Q: The target is a flavin reductase like domain-containing protein from Pseudomonadota, with this sequence: MDSVAFRQALGQFATGVCVVTVNDANLGPIATTVNSFSSVSLDPALVLWSIQNASDHFSVYTECEHFGISVLNADQADISGHYAKRGEHQALTEHFSTGPSGEPQLLNALAHFSCVTHAVHPGGDHHIIVGEVQAFESAEAEPLIFFAGGYRGVS

The starting design is an 86-residue minibinder: DLRLEREVRRLLGEMIAKIKRAFEKKDYDEAKKVLRRYSQRIRQVIAKIKDKRIRRKMRRLYRRANLYYNSEINEKAGDELFDIFN

Predicted starting complex, target first:
């Protein structure tokens, strides 16, 4: 399998960008940028995302009871880059408030989902994490888009 | 508002020039710092523009540059979106 060609093909599917957050008992508040967010179910209210098995925080995310997912707006590409970098996962107080279950919640997020872990499934070199949404918020703003390896806006 | 529009354009030009110089030196940490500092200042100037049409125009110009250079820095520095398909 040509991994470069495969990644390029996957990049043709435009996504939003999210940060997934946990307030970990040992590490404190952490955040990680992903674009693997998807809806799963309306009843029960389920969403999913996936985490690399090689992530430094793999056990934190696969073993946590509560996590948040914040959707980034078009002015937050720098935040996306910050939390995508290995070793830069401490959730900074200038970027986050505290969500309904104590998880970091991105300031000015397009949406936030406060989740309890519903299921964790292996998926090759990732694990799929399904969350049941306990509370959510949304706002009217333009989304940050990821497409063809780069950031885009809707206009 | 004309003065503020001119200031936004000046700051964008200065930002781009500094980022390009940082790229020439392969100093991607400097490029990130330049982008962050100028983005903050440019947003502050845009917020002072009272005419809604001019403010929207400047915000679009700023956002296009910001998205472009955030993408370029991530690519060149190898700061991929680690947890999917970079």
């Amino acid at each position: 399998m040509d991994s470069v060609a495969f990644r390029q093909a996957l990049g043709q599917f435009a996504t939003g960008v999210c940060v997934v957050t946990v307030n970990d008992a040992n590490l404190g508040p952490i955040a990680t940028t992903v674009n693997s967010f998807s809806s799963v179910s309306l009843d029960p209210a389920l969403v999913l995302w996936s985490i690399q098995n090689a992530s430094d925080h793999f056990s934190v995310y696969t073993e946590c009871e509560h996590f948040g997912i914040s959707v980034l707006n078009a002015d937050q590409a720098d935040i996306s880059g910050h939390y995508a970098k290995r070793g830069e996962h401490q959730a900074l107080t200038e970027h986050f408030s505290t969500g309904p279950s104590g998880e970091p919640q991105l300031l000015n997020a397009l949406a936030h989902f406060s989740c309890v872990t519903h299921a964790v499934h292996p998926g090759g070199d990732h694990h799929i994490i399904v969350g049941e949404v306990q509370a959510f918020e949304s706002a009217e703003a333009e989304p940050l888009i990821f497409f063809a390896g780069g950031y885009r806006g809707v206009s | 508002d004309l003065r503020l529009e001119r200031e936004v354009r000046r700051l964008l030009g200065e930002m781009i020039a500094k980022i390009k110089r940082a790229f020439e030196k392969k100093d991607y940490d400097e490029a990130k710092k330049v982008l962050r500092r100028y983005s903050q200042r440019i947003r502050q100037v845009i917020a002072k523009i009272k005419d809604k049409r001019i403010r929207r125009k400047m915000r679009r110009l700023y956002r296009r540059a910001n998205l472009y250079y955030n993408s370029e820095i991530n690519e060149k520095a190898g700061d991929e979106l680690f947890d999917i398909f970079n």

Where does it sit?

A: Its third helix lies against target A74, A77, Y151 and R152, beside the target helix that carries D78, G81 and H82. The binder's tail loop reaches target R7, L10, N35 and Q52. All structures and binding outcomes here come from prediction rather than measurement.

Q: What happens if the binder takes R to V at position 63, N to K at 70 and F to I at 85?

A: The design scores far below the start. Originally, binder R63 forms salt bridges with target D75 and E142, N70 rests on target A77 and Y151, and F85 meets target L10. Valine cannot keep those bridges, but the variant has no reliable placement, and the blame cannot be divided among the substitutions.

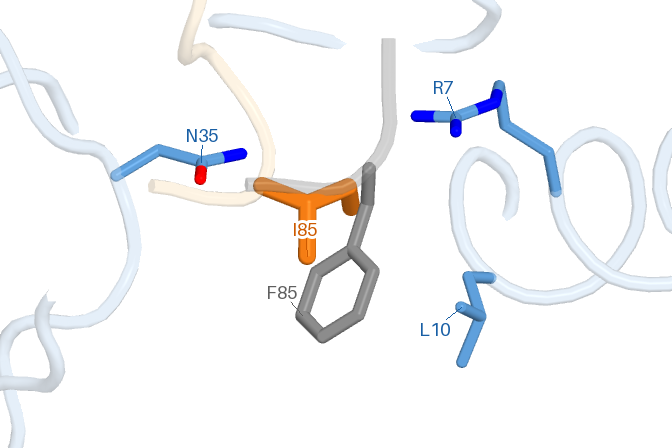
F to I at position 85, with the old side chain gray, the new one orange, and target R7, L10 and N35 blue. Dashes in these pictures mark polar contacts in a single prediction; the discussion ignores those that don't recur across predictions.

Q: And D to W at position 29, S to H at 71 and F to W at 85?

A: Predicted affinity falls steeply, so the start remains the current lead. There, binder D29 grazes target K85, S71 hydrogen-bonds to the backbone of target Y151, and F85 lies against target L10. Larger rings may crowd these spots, though the new complex is too uncertain to show which.

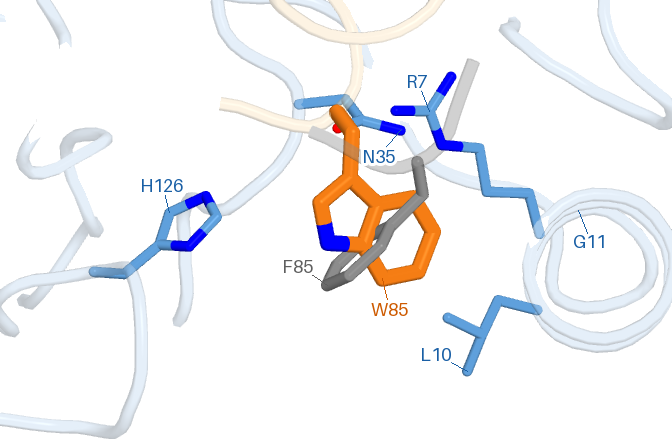
F to W at position 85, near target L10, N35 and H126.

Q: What about N to M at position 70 alone?

A: It scores far above the start and becomes the current lead. Methionine keeps asparagine's contacts with target A77 and Y151 and also reaches target G81. On the binder's second helix, L35 and S39 now meet target D78, and R36 meets target H82, although binder N74 loses its hydrogen bond to target Y151. A longer, flexible, nonpolar side chain probably fills this largely nonpolar patch better than an amide does.

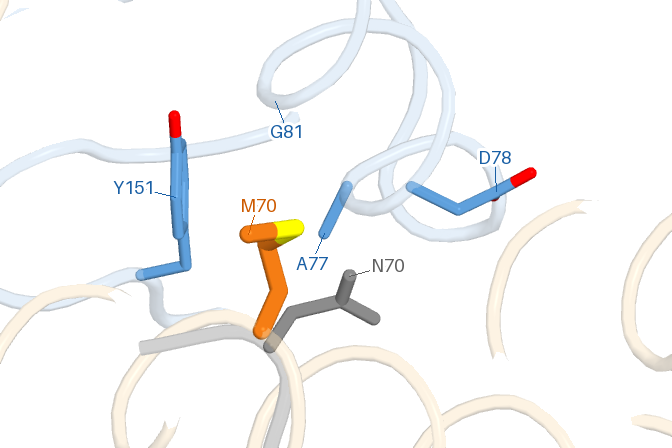
N to M at position 70, with target A77, D78, G81 and Y151.

Q: With M70 carried forward, how does L to Y at position 35 fare?

A: The calculation strongly disfavors it. Leucine sits against target D78, whereas the tyrosine design cannot be placed with confidence. The ring may be too bulky for that space.

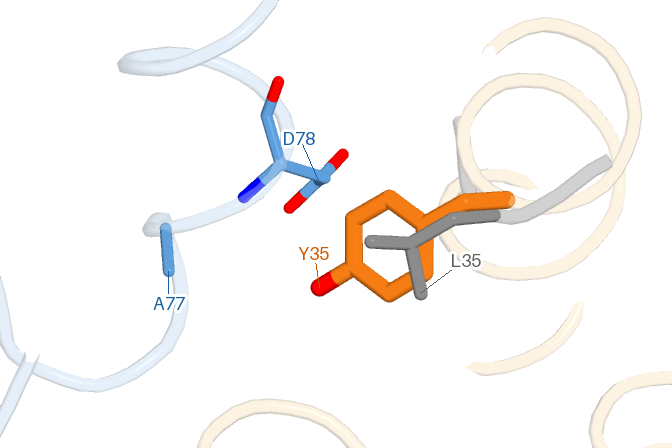
L to Y at position 35, overlaid on the earlier pose beside target A77 and D78.

Q: What does I to P at position 84 do?

A: It is predicted to destabilize the complex greatly. Isoleucine touches target V34, N35 and F146, and proline retains only F146. Binder E80 also loses its salt bridge to target R7, while binder R36 switches from target E94 to E88. Proline's shorter reach and constrained backbone probably suit this loop poorly.

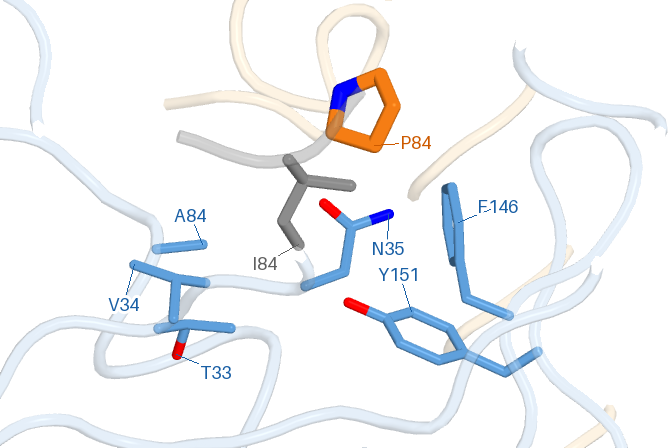
I to P at position 84, with target V34, N35 and F146.

Q: And R to Y at position 36?

A: That design scores below the current lead. Arginine lies against target H82 and pairs with target E94, while tyrosine only brushes target D78 and H82. The bridge from binder E80 to target R7 disappears too. Losing the charge pair without gaining close packing plausibly explains the cost.

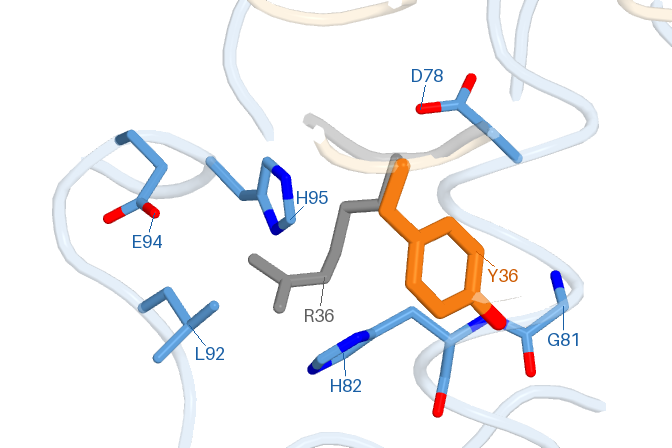
R to Y at position 36, with target D78, H82 and E94.

Q: How about Q to R at position 40, Y to W at 62 and D to A at 83?

A: Predicted affinity falls sharply. In the current lead, binder Q40 contacts target E94, Y62 hydrogen-bonds to target D78 and the D75 backbone, and D83 touches target I51. Tryptophan lacks tyrosine's hydroxyl, which may matter, but there is no dependable model of the variant and no substitution is isolated.

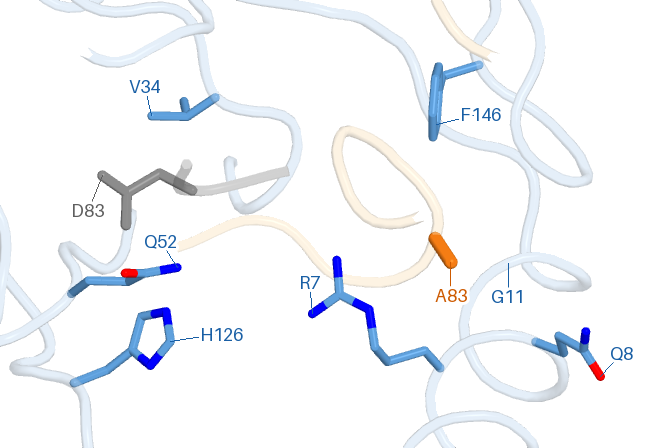
D to A at position 83, overlaid on the earlier pose near target R7, V34 and Q52.

Q: What comes of L to E at position 35?

A: The design scores far below the current lead and finds no convincing position on the target. Leucine's neighbor is target D78, so glutamate would put one negative charge beside another. Repulsion could contribute, but the result with neutral tyrosine suggests that leucine's shape matters too.

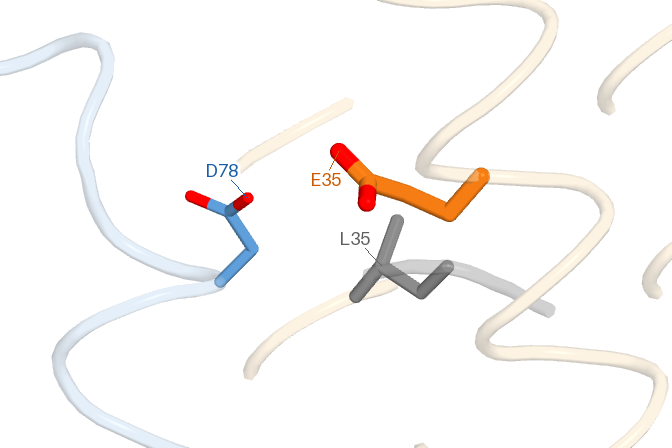
L to E at position 35, beside target D78.

Q: Suppose the substitutions are S to Q at position 71, L to K at 81 and F to L at 85?

A: Predicted affinity is about unchanged, and they are not carried forward. Binder Q71 keeps the hydrogen bond to the target Y151 backbone and adds contact with target G150. Position 81 gives up target F146, while position 85 leaves target L10 but gains backbone hydrogen bonds to target Q52 and H126. Elsewhere, binder N74 gains packing against target Y151, and binder E80 loses target R7. Gains and losses appear to cancel.

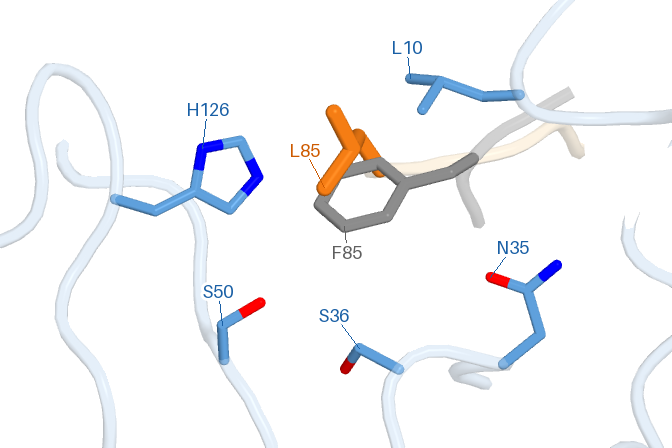
F to L at position 85, with target L10, N35 and H126.

Q: What about K to H at position 32, D to E at 79 and D to Y at 83?

A: This design scores roughly level with the current lead, which stays. The binder shifts, and its H32 settles against target G81 and H82, which lysine only skims. Position 79, previously without a steady partner, bridges to target R7 as binder E80 lets go. Position 83 trades target I51 for A84, R86 and H89. Losses such as the bridge from binder R36 to target E94 may offset the gains.

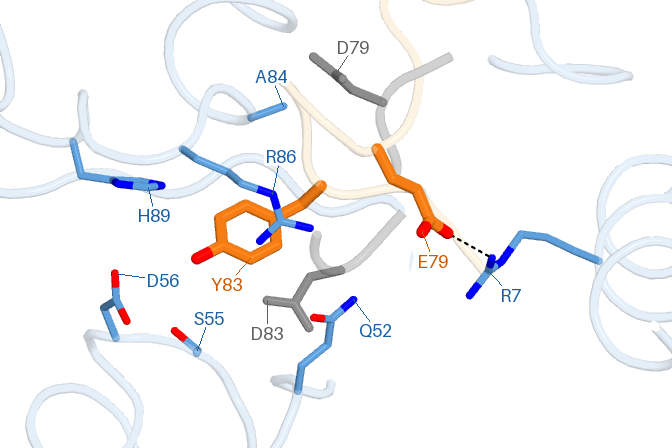
D to Y at position 83 and D to E at 79, with the old binder overlaid on the new pose near target R7, A84, R86 and H89.

Q: And E to W at position 80?

A: It is heavily disfavored by the calculation. Glutamate forms a salt bridge with target R7, which tryptophan hardly reaches. That bridge also vanishes in designs that hold level, so its loss is an incomplete explanation. A large ring with little to rest on may add a cost.

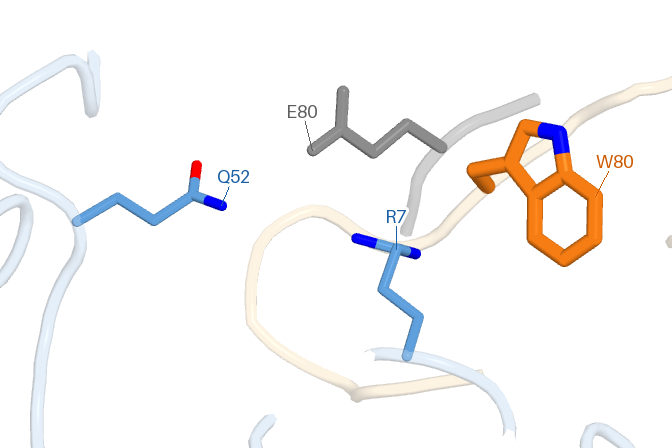
E to W at position 80, with target R7 and Q52.

Q: How does L to K at position 35 compare?

A: It scores far below the current lead. Lysine could in principle pair with target D78, leucine's neighbor, yet no trustworthy arrangement emerges. With aromatic, acidic and basic replacements all disfavored, the likely need is a nonpolar side chain of leucine's size, perhaps also to support the binder's own helices.

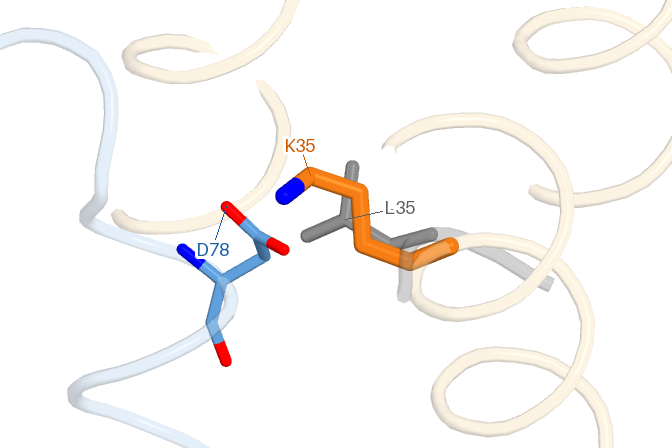
L to K at position 35, overlaid on the earlier pose beside target D78.

Q: What follows from N to L at position 66?

A: Predicted affinity falls a long way. Asparagine hydrogen-bonds to target D78 and the backbone of target A77. Leucine touches both, plus target D75, but its side chain cannot make those bonds. Binder Y62 also loses its bond to the target D75 backbone, and binder L35 and Q40 lose packing. This spot seems to need a polar partner.

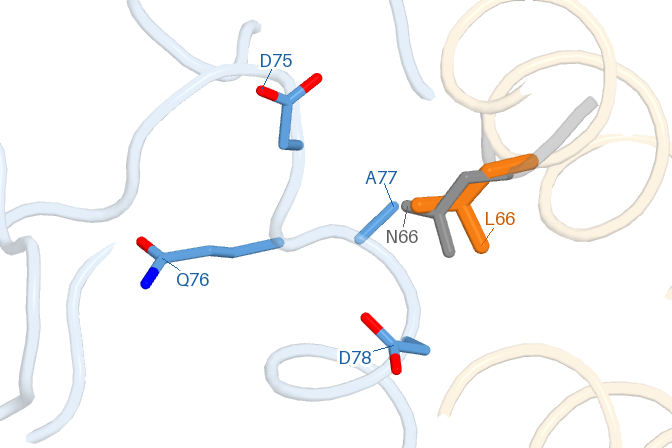
N to L at position 66, with target D75, A77 and D78.

Q: And D to M at position 83?

A: The substitution is predicted to destabilize the complex severely. Aspartate rests against target I51, and the methionine design's placement is unresolved. The contacts do not explain so large an effect, especially as tyrosine is tolerated here alongside other changes.

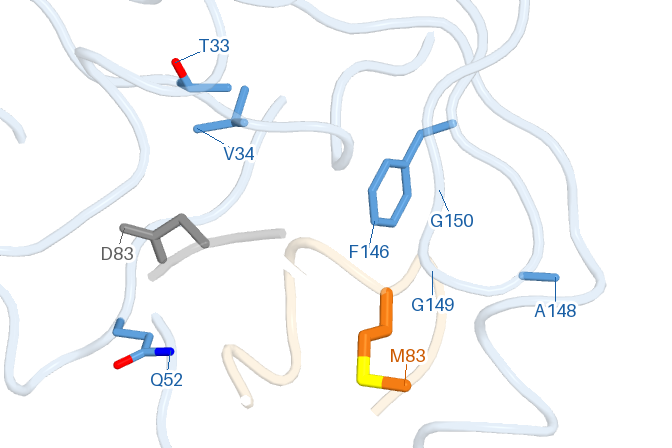
D to M at position 83, overlaid on the earlier pose near target V34, Q52 and F146.

Q: What about L to H at position 67, I to G at 84 and F to L at 85?

A: The calculation strongly disfavors this design and gives it no clear binding geometry. In the current lead, binder L67 lies on target Y151 and R152, I84 on target V34, N35 and F146, and F85 on target L10 and H126. Histidine is more polar and glycine has no side chain, so lost nonpolar packing is plausible. L85 also appears in a design that holds level, which hints at the other substitutions without isolating either.

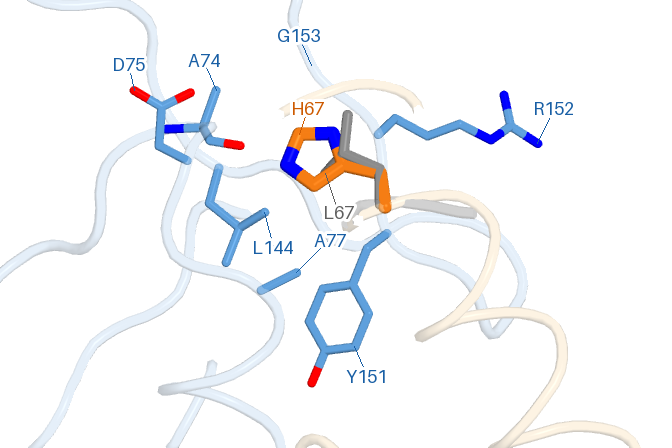
L to H at position 67, overlaid on the earlier pose with target Y151 and R152.

Q: How do K to L at position 32, R to S at 36 and N to M at 74 fare?

A: Predicted affinity rises, and this design becomes the current lead. Binder L32 nestles against target G81 and K85, where lysine makes only glancing contact and brings a like charge near K85. Binder M74 meets target Y151, whereas asparagine has no steady partner. Binder S36 gives up arginine's bridge to target E94 and only grazes target D78 and H82. The binder also shifts, with its D79 replacing E80 as the partner of target R7. New nonpolar packing and less repulsion may outweigh the losses, but no single substitution can take the credit.

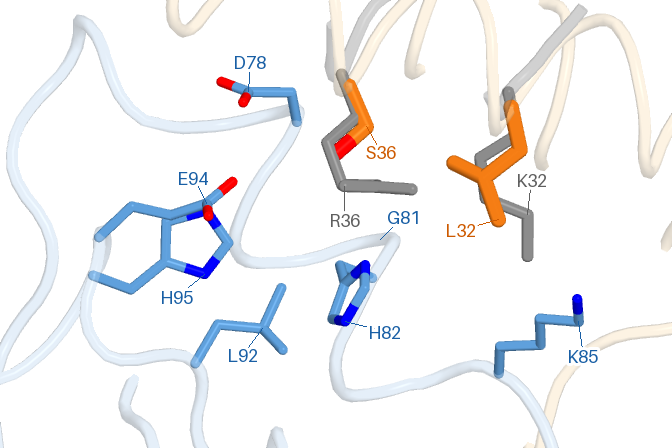
R to S at position 36 and K to L at 32, with target G81, H82, K85 and E94.

Q: From there, what about R to Y at position 43, F to Q at 85 and N to Q at 86?

A: The design scores below the current lead. Binder R43 bridges to target D78, bonds to the target D75 backbone and touches target I79, while tyrosine merely rests on D75. Binder F85, by now lying against target T33, N35, F146 and Y151, gives way to a glutamine with only faint contacts. Position 86 moves its hydrogen bond from target H126 to Y151. Lost charge pairing and lost aromatic packing could both contribute.

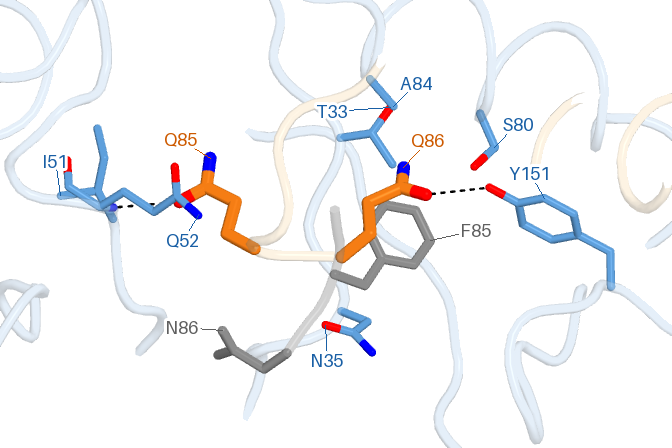
N to Q at position 86 and F to Q at 85, with the old binder overlaid on the new pose near target T33, N35, Q52 and Y151.

Q: Which design is best overall?

A: The one combining N to M at position 70, K to L at 32, R to S at 36 and N to M at 74. It scores far above the start, and its interface is predicted with confidence. Its sequence is: DLRLEREVRRLLGEMIAKIKRAFEKKDYDEALKVLSRYSQRIRQVIAKIKDKRIRRKMRRLYRRANLYYMSEIMEKAGDELFDIFN

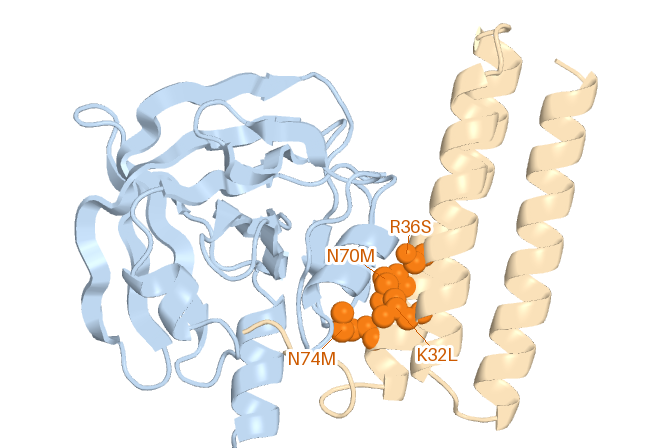
The whole final complex, with the target pale blue, the binder pale orange and the side chains that differ from the start as orange spheres.

Q: So what does this target want from a binder?

A: The predictions favor nonpolar side chains over target A77, G81 and Y151. Binder M70 has the clearest support, with L67 beside it, while L32 and M74 are favored as part of a group. Around the acidic target residues D75 and D78, they favor hydrogen bonding from binder N66 and a leucine at 35. Binder Y62, R43, R59 and R63 complete that polar network, though their separate contributions are unknown. In the tail, the favored design keeps I84, an aromatic F85 and an acidic residue near target R7.

The calculations argue against charge or a bulky ring at binder position 35, leucine in place of the amide at 66, and tyrosine at 36. In the tail, they disfavor tryptophan at 80, methionine at 83 and proline at 84. Added hydrophobic bulk appears to help where it meets a matching surface and leaves the polar network around target D78 intact.